Engineer: This site mixes charged and polar side chains with small hydrophobic patches, on a largely helical surface. How does a nanobody satisfy both kinds of chemistry? The target is an Acinetobacter protein with a microcystin LR degradation protein MlrC N-terminal domain, and this sequence may be just one domain of it: MKKIIIAGFQHETNTFAPTKASYADFVQGGGFPPLSRGADVLKFREQNIPIGGFIQQAEQFGYQLLPVIWAGTSPSAHVEQCTYQRICDEIIASIQQHPAASGRCSVSGSAWRHGQ

The starting nanobody, numbered sequentially along its chain, is: QVQLQESGGGLVQAGGSLRLSCAASGSISSFNGMDWDRQAPGKQRELVATINGRGIANYADSVKGRFTISRDNAKNTVYLQMNSLKPEDTAVYYCNAGSVSSYTYFYDYWGQGTQVTVSS

Predicted structure:
Amino acid sequence: MKKIIIAGFQHETNTFAPTKASYADFVQGGGFPPLSRGADVLKFREQNIPIGGFIQQAEQFGYQLLPVIWAGTSPSAHVEQCTYQRICDEIIASIQQHPAASGRCSVSGSAWRHGQ
Amino acid sequence: QVQLQESGGGLVQAGGSLRLSCAASGSISSFNGMDWDRQAPGKQRELVATINGRGIANYADSVKGRFTISRDNAKNTVYLQMNSLKPEDTAVYYCNAGSVSSYTYFYDYWGQGTQVTVSS
Repeated sequence: MKKIIIAGFQHETNTFAPTKASYADFVQGGGFPPLSRGADVLKFREQNIPIGGFIQQAEQFGYQLLPVIWAGTSPSAHVEQCTYQRICDEIIASIQQHPAASGRCSVSGSAWRHGQ
Repeated sequence: QVQLQESGGGLVQAGGSLRLSCAASGSISSFNGMDWDRQAPGKQRELVATINGRGIANYADSVKGRFTISRDNAKNTVYLQMNSLKPEDTAVYYCNAGSVSSYTYFYDYWGQGTQVTVSS
């Protein structure tokens, strides 16, 4: 059975907004579900957000899902660099723990294939 | 199992400096990242600074240019050098470390916190 990594990192930048997105904003979620890890991410399969559609599609194609993190928040100025680094580094660390997997990841609702 | 212990907090006048230390009971070379967070009374916990395993550091805008995070793998310790302190920096400061202990789970390890109080 093929394996696929599931991660969501979603933020829309409003260049006129005065306040950047902080880590606390992602924990709270704003207009999105709160930050979630592991199996809790799979609860989003029925949510009307891009990661939910991706989860449903991956299950339909028979993938074994490896859920990592969901982090989303309401539009604001761009994400603070320390917040961005912390979230991205968690996703990268999880990908590195699956080096033999045929990895497909969804970040901000986009899928990609790592170079294996 | 990793334990984190913060030290170096205290009372300091505005414009002063403090250096916080976070000692880990296990090797910090296995962590993907280490952070300092803070929580002021009545406020949410706030990410202040992060440093990854490659030594790349980043900061919240509120502390950038004043605070410096660093790590010493030989001593299993992460530091936060805080300069030009302001009353707004008054908070309990927490050390946090992240590690992937399985293919699907990222674990956060937290210290007990150290109080920093900046008087005007």

Analyst: Each design mutates the binder and is compared with the best design so far. All structures and binding outcomes here are computed, not measured.

Engineer: Binder Asp108, in CDR3, forms salt bridges with target Arg37 and Arg86. What does Asp108Asn do?

Analyst: Predicted affinity holds steady, so Asp108 stays. The amide loses the salt bridges but hydrogen bonds to target Arg86, suggesting that a charge here is dispensable.

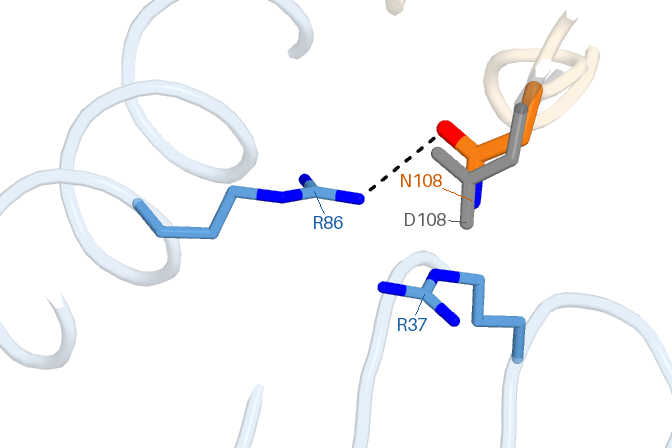
Asp108Asn beside target Arg37 and Arg86, with the old side chain gray, the new one orange and target residues blue. The close-ups each come from a single predicted structure, whose polar contacts are dashed; the discussion ignores those that don't recur across predictions.

Engineer: Ile56, in CDR2, hydrogen bonds through its backbone to target Gln85. How about Ile56Leu?

Analyst: The two are level by the score, and Ile56 is retained. Leucine adds packing against target Gln85, but the backbone bond, available to either residue, probably matters more.

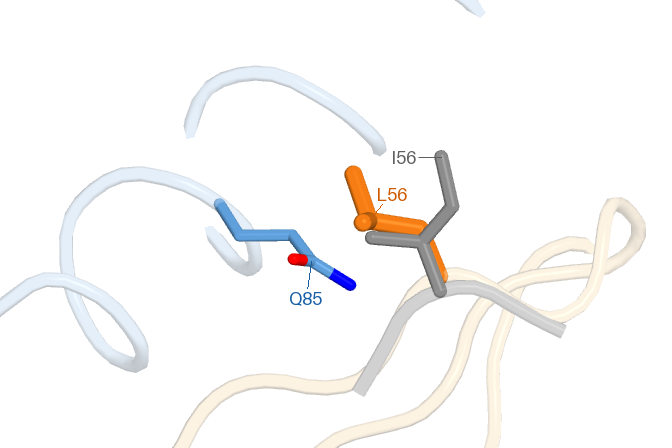
Ile56Leu with target Gln85.

Engineer: Thr104, in CDR3, rests against target Leu66. What happens with Thr104Phe?

Analyst: It underperforms badly in silico and is dropped. No reliable binding arrangement emerges. The rigid ring may be too bulky here, though no contacts are available to confirm that.

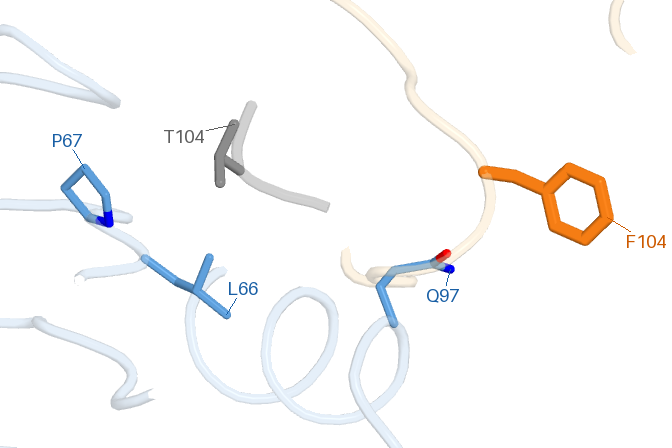
Thr104Phe laid onto the earlier pose, with target Leu66, Pro67 and Gln97.

Engineer: Tyr103 lies against target His98 and bonds to it through the backbone. And Tyr103Gly?

Analyst: Predicted affinity hardly moves, and the tyrosine stays. Glycine makes no lasting contact, while binder Val100 gains one with target Ser94. The ring appears to contribute little overall.

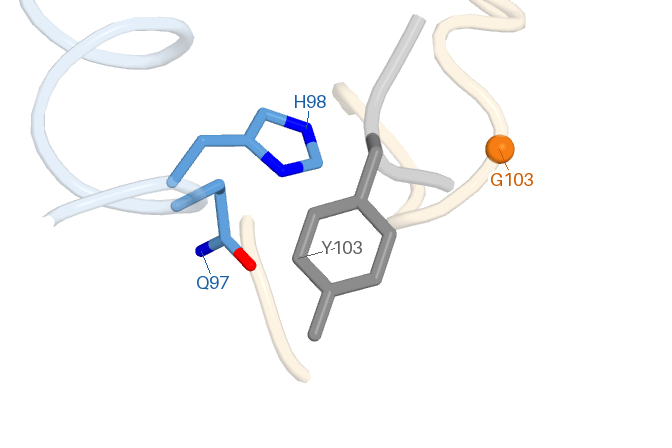
Tyr103Gly near target Gln97 and His98.

Engineer: Take Asp35Pro, Thr50Ala and Thr104Val together. Asp35, in CDR1, pairs with target Arg86; Thr50, in CDR2, touches target Cys82 and Gln85; Thr104 meets target Leu66.

Analyst: This design is far inferior by the score and is discarded. Its placement on the target is uncertain. Proline removes a salt bridge and could distort the backbone, but no mutation can be singled out.

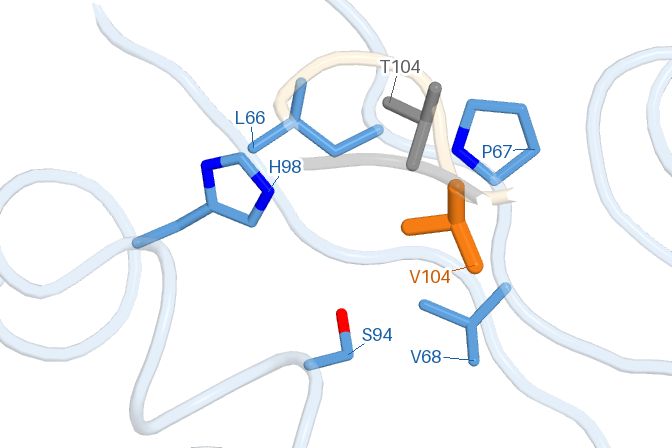
Thr104Val with target Leu66, Pro67, Val68, Ser94 and His98.

Engineer: What about Ala57Thr, Asn58Ser and Thr104Leu? In CDR2, Ala57 grazes target Gln85, while Asn58 bonds to it and also touches target Gln81 and Cys82. Thr104 still sits by target Leu66.

Analyst: Predicted affinity falls sharply, so the starting design remains ahead. With no dependable pose, the contacts cannot say which mutation is responsible.

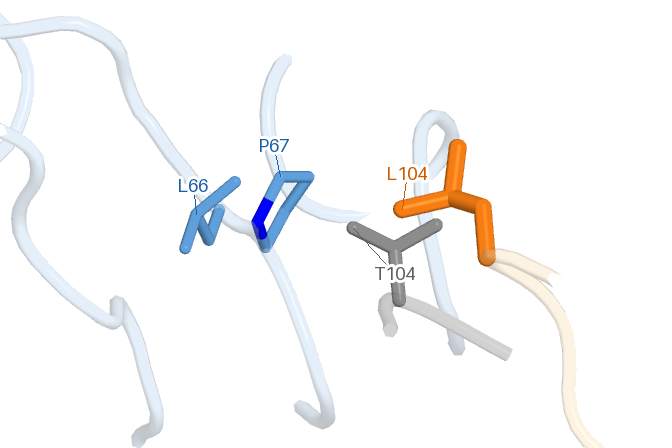
Thr104Leu laid onto the earlier pose, with target Leu66 and Pro67.

Engineer: Asn96, at the base of CDR3, hydrogen bonds to target Arg86. How does Asn96Tyr fare?

Analyst: It ties in silico and is not adopted. Tyrosine leans on the arginine instead. Binder Thr50 gains a hydrogen bond to target Gln85 while binder Asn52 loses one to target Asp89, so gains and losses may cancel.

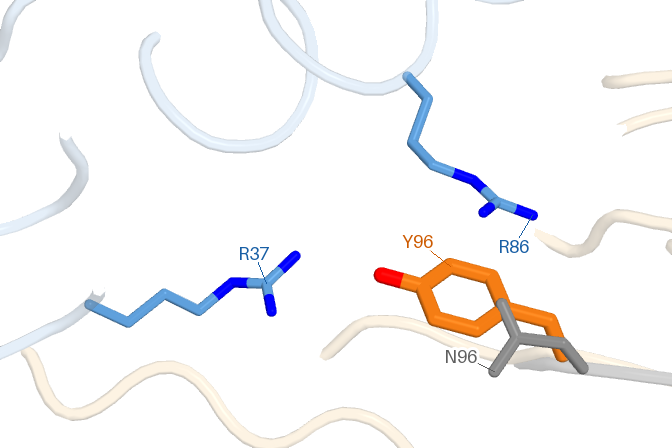
Asn96Tyr with target Arg37 and Arg86.

Engineer: Val100, in CDR3, sits against target Ala93 and Gln97. What follows from Val100Met?

Analyst: Predicted affinity falls, and valine stays. Methionine touches target Ser94 in place of those residues. A long, flexible chain may fit this stretch of helix less well than a compact one.

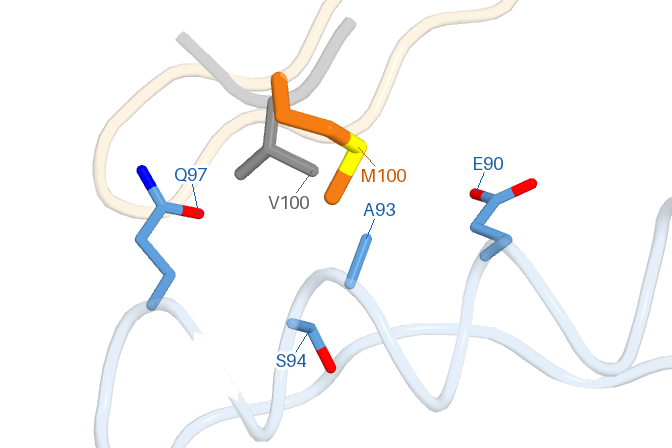
Val100Met with target Glu90, Ala93, Ser94 and Gln97.

Engineer: Gly98, also in CDR3, has no consistent contact with the target. What does Gly98Tyr do?

Analyst: It outperforms the start in silico and becomes the best design so far. The ring settles against target Arg86, plausibly helped by the attraction between aromatic faces and cations. Binder Thr104 also gains a bond to the backbone of target Pro67, and binder Val100 trades target Gln97 for Ser94. Binder Thr50 loses its packing, apparently a tolerable cost.

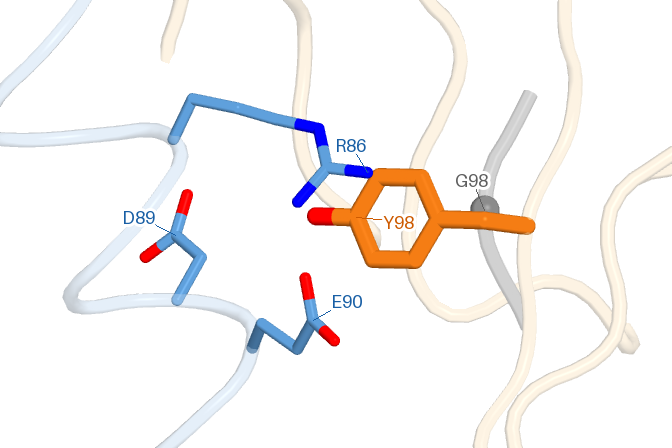
Gly98Tyr with target Arg86, Asp89 and Glu90.

Engineer: On that background, consider Asn58Ser, Ser102Pro and Thr104Leu. Asn58 contacts target Gln81, Cys82 and Gln85, and the Ser102 backbone bonds to target His98. Thr104 now touches target Leu66 and Val68, besides bonding to Pro67.

Analyst: Predicted affinity rises, and all three carry forward. Leu104 spans target Leu66, Ser94, Gln97 and His98. Ser58 and Pro102 preserve the hydrogen bonds at their positions, binder Thr50 regains its packing, and binder Tyr98 reaches target Glu90. Leucine may cover its patch better and proline may stiffen the loop, but neither effect is isolated. Asn58Ser and Thr104Leu also appear in the earlier design with Ala57Thr, so their context evidently matters.

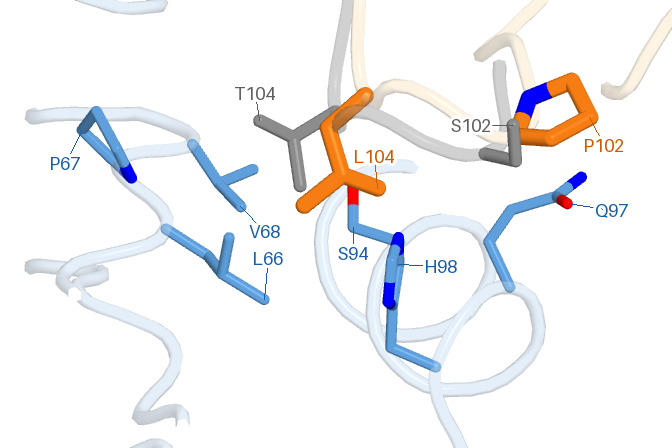
Thr104Leu and Ser102Pro with target Leu66, Pro67, Val68, Ser94, Gln97 and His98.

Engineer: Now Ala57Thr, Tyr98Asp and Pro102Ser. Ala57 brushes target Gln85, Tyr98 covers target Arg86 and Glu90, and Pro102 has the backbone bond to target His98.

Analyst: The combination underperforms heavily in silico and is set aside. No trustworthy complex results. Aspartate replaces the ring with a negative charge near target Glu90, which may repel it. Ala57Thr is also suspect, since both designs containing it fare poorly.

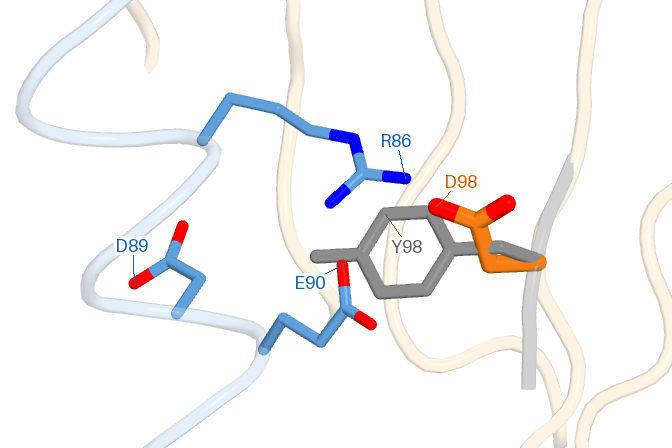
Tyr98Asp laid onto the earlier pose, with target Arg86, Asp89 and Glu90.

Engineer: Thr50 nestles against target Cys82 and Gln85. What about Thr50Glu alone?

Analyst: Predicted affinity falls steeply, so threonine stays. The binder finds no settled position. A longer, charged side chain is probably hard to bury against these neutral residues, even with target Arg86 nearby.

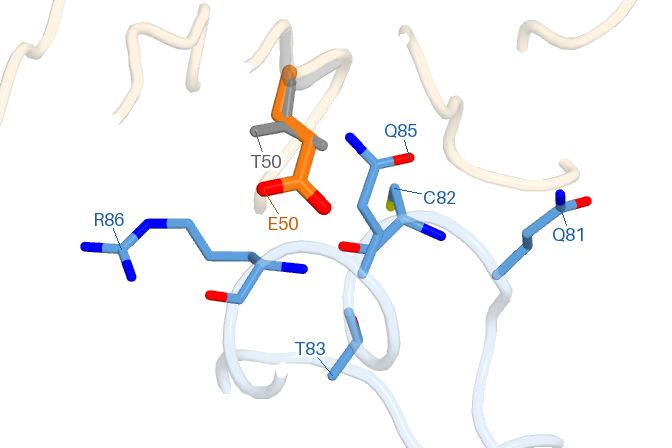
Thr50Glu laid onto the earlier pose, with target Gln81, Cys82, Thr83, Gln85 and Arg86.

Engineer: How do Tyr59Pro, Tyr98Leu and Leu104Thr behave? Tyr59, in CDR2, only skims target Cys82. Tyr98 lies on target Arg86 and Glu90, and Leu104 on the patch around target Leu66.

Analyst: By the score they are much inferior, and none is kept. Leu98 touches the same partners and Pro59 remains marginal, but Thr104 loses steady contact. Binder Ser58 also exchanges its bond to target Gln85 for one to the Cys82 backbone. The vacated patch and a disturbed CDR2 could both contribute.

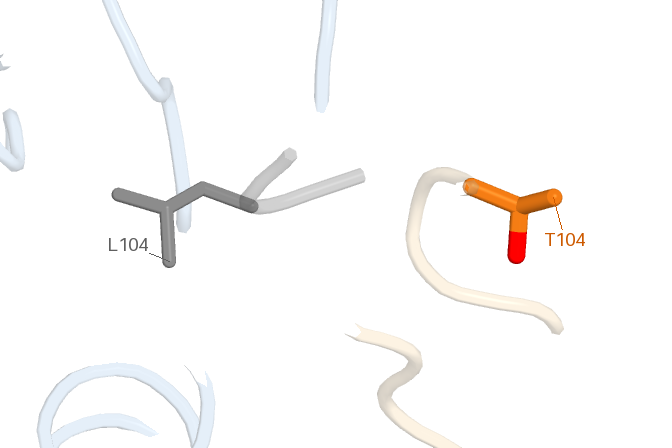
Leu104Thr, with the old binder laid onto the new pose and no target residue close enough to draw.

Engineer: Consider Tyr59Phe, Val100Ile and Phe106Ile. Tyr59 skims target Cys82, and Val100 touches target Ser94 with a backbone bond to Gln97. Phe106, in CDR3, rests on target Arg37 and Glu90.

Analyst: This design underperforms in silico and is rejected. Ile100 touches more of the helix, Ile106 keeps its partners and Phe59 stays peripheral, but binder Tyr98 loses target Glu90. Crowding or the missing ring at 106 might explain it; extra contacts alone do not ensure a gain.

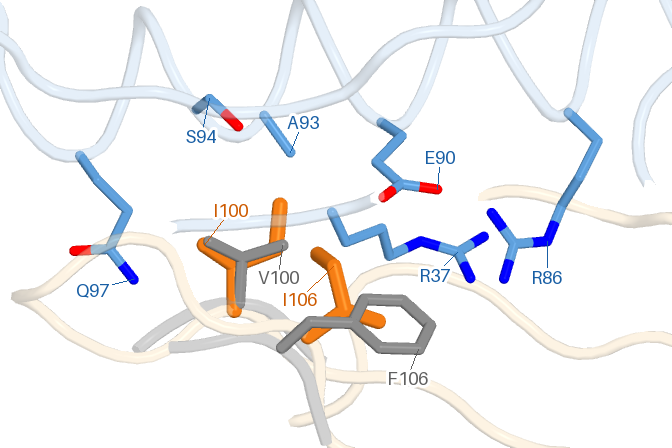
Val100Ile and Phe106Ile with target Arg37, Arg86, Glu90, Ala93, Ser94 and Gln97.

Engineer: And Phe106Tyr, at that same contact with target Arg37 and Glu90?

Analyst: Predicted affinity is about the same, so Phe106 remains. Tyrosine keeps the packing and adds a hydrogen bond to target Arg86, which perhaps only repays the cost of taking the hydroxyl out of water.

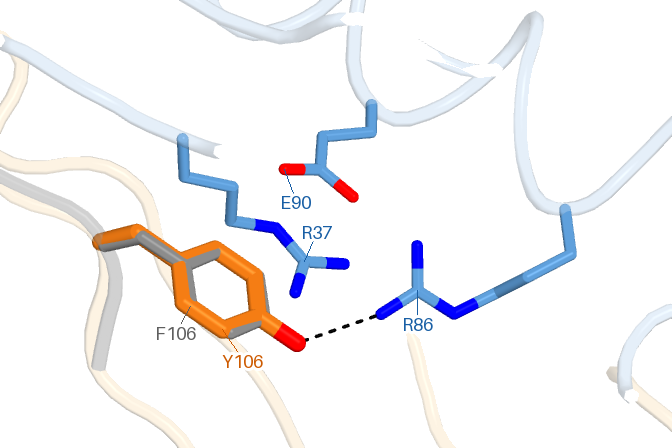
Phe106Tyr with target Arg37, Arg86 and Glu90.

Engineer: Pro102 bonds through its backbone to target His98. What does Pro102Val change?

Analyst: Very little by the score, and proline is kept. Valine makes the same bond, as serine does, so proline's rigidity seems unnecessary.

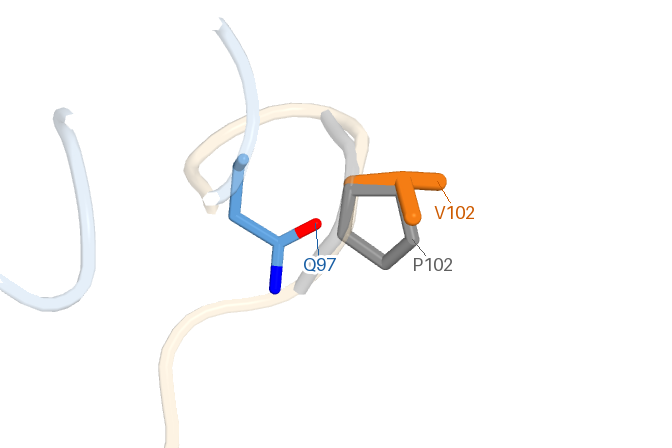
Pro102Val near target Gln97.

Engineer: What of Ser58Leu, Tyr59Phe and Leu104Val? Ser58 touches target Gln81 and Cys82 and bonds to Gln85, Tyr59 brushes target Cys82, and Leu104 covers the target's Leu66 patch.

Analyst: Predicted affinity falls a long way, and the set is dropped. Leu58 fits against the helix but cannot make serine's hydrogen bond, Phe59 remains marginal, and Val104 has no stable contact. As with threonine, a shorter side chain at 104 may not reach, although the mutations are not separated.

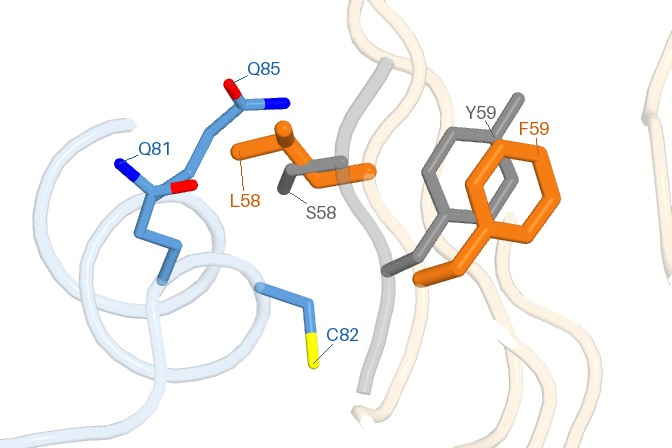
Ser58Leu and Tyr59Phe with target Gln81, Cys82 and Gln85.

Engineer: Take Tyr98Ser, Ser101Asn and Phe106Leu. Tyr98 contacts target Arg86 and Glu90, Ser101 grazes target Gln97, and Phe106 contacts target Arg37 and Glu90.

Analyst: The design is far inferior by the score and is not kept. It yields no credible pose. Removing both rings beside the target's arginines is a plausible cause, though unproven.

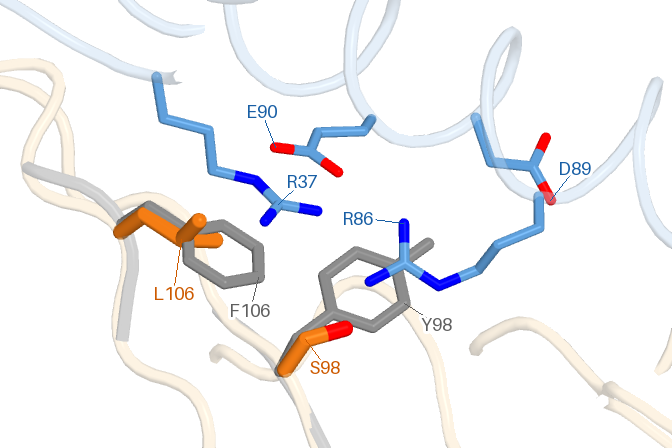
Phe106Leu and Tyr98Ser laid onto the earlier pose, with target Arg37, Arg86, Asp89 and Glu90.

Engineer: Which design is best overall?

Analyst: The one carrying Asn58Ser, Gly98Tyr, Ser102Pro and Thr104Leu. It far outperforms the start in silico, with a confidently modelled interface. Its sequence is: QVQLQESGGGLVQAGGSLRLSCAASGSISSFNGMDWDRQAPGKQRELVATINGRGIASYADSVKGRFTISRDNAKNTVYLQMNSLKPEDTAVYYCNAYSVSPYLYFYDYWGQGTQVTVSS

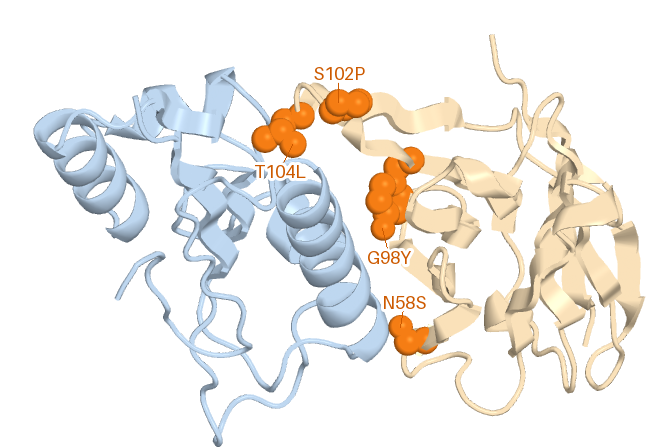
The final complex, with the target pale blue, the binder pale orange and side chains that differ from the start as orange spheres.

Engineer: So what does this target want from a binder?

Analyst: The predictions favor aromatic rings over its charged side chains: binder Tyr98 against target Arg86 and Glu90, the only gain traced to a single mutation, and phenylalanine or tyrosine at binder 106 against target Arg37 and Glu90. They favor compact Val100 by target Ser94 and, in this loop context, Leu104 by target Leu66.

Binder Thr50 and Ser58 supply small, neutral polar groups by target Cys82 and Gln85. The best model also retains salt bridges from binder Asp35 to target Arg86 and binder Asp61 to target Lys20, with framework Leu47 against target Tyr23, Cys82 and Arg86. Binder positions 56, 96, 102, 103 and 108 tolerate the single substitutions tried.

The predictions disfavor glutamate at binder 50, methionine at 100 and, on the starting background, phenylalanine at 104. Less certainly, because these changes come in combinations, they argue against threonine at 57, shortening Leu104, and removing the rings at 98 and 106.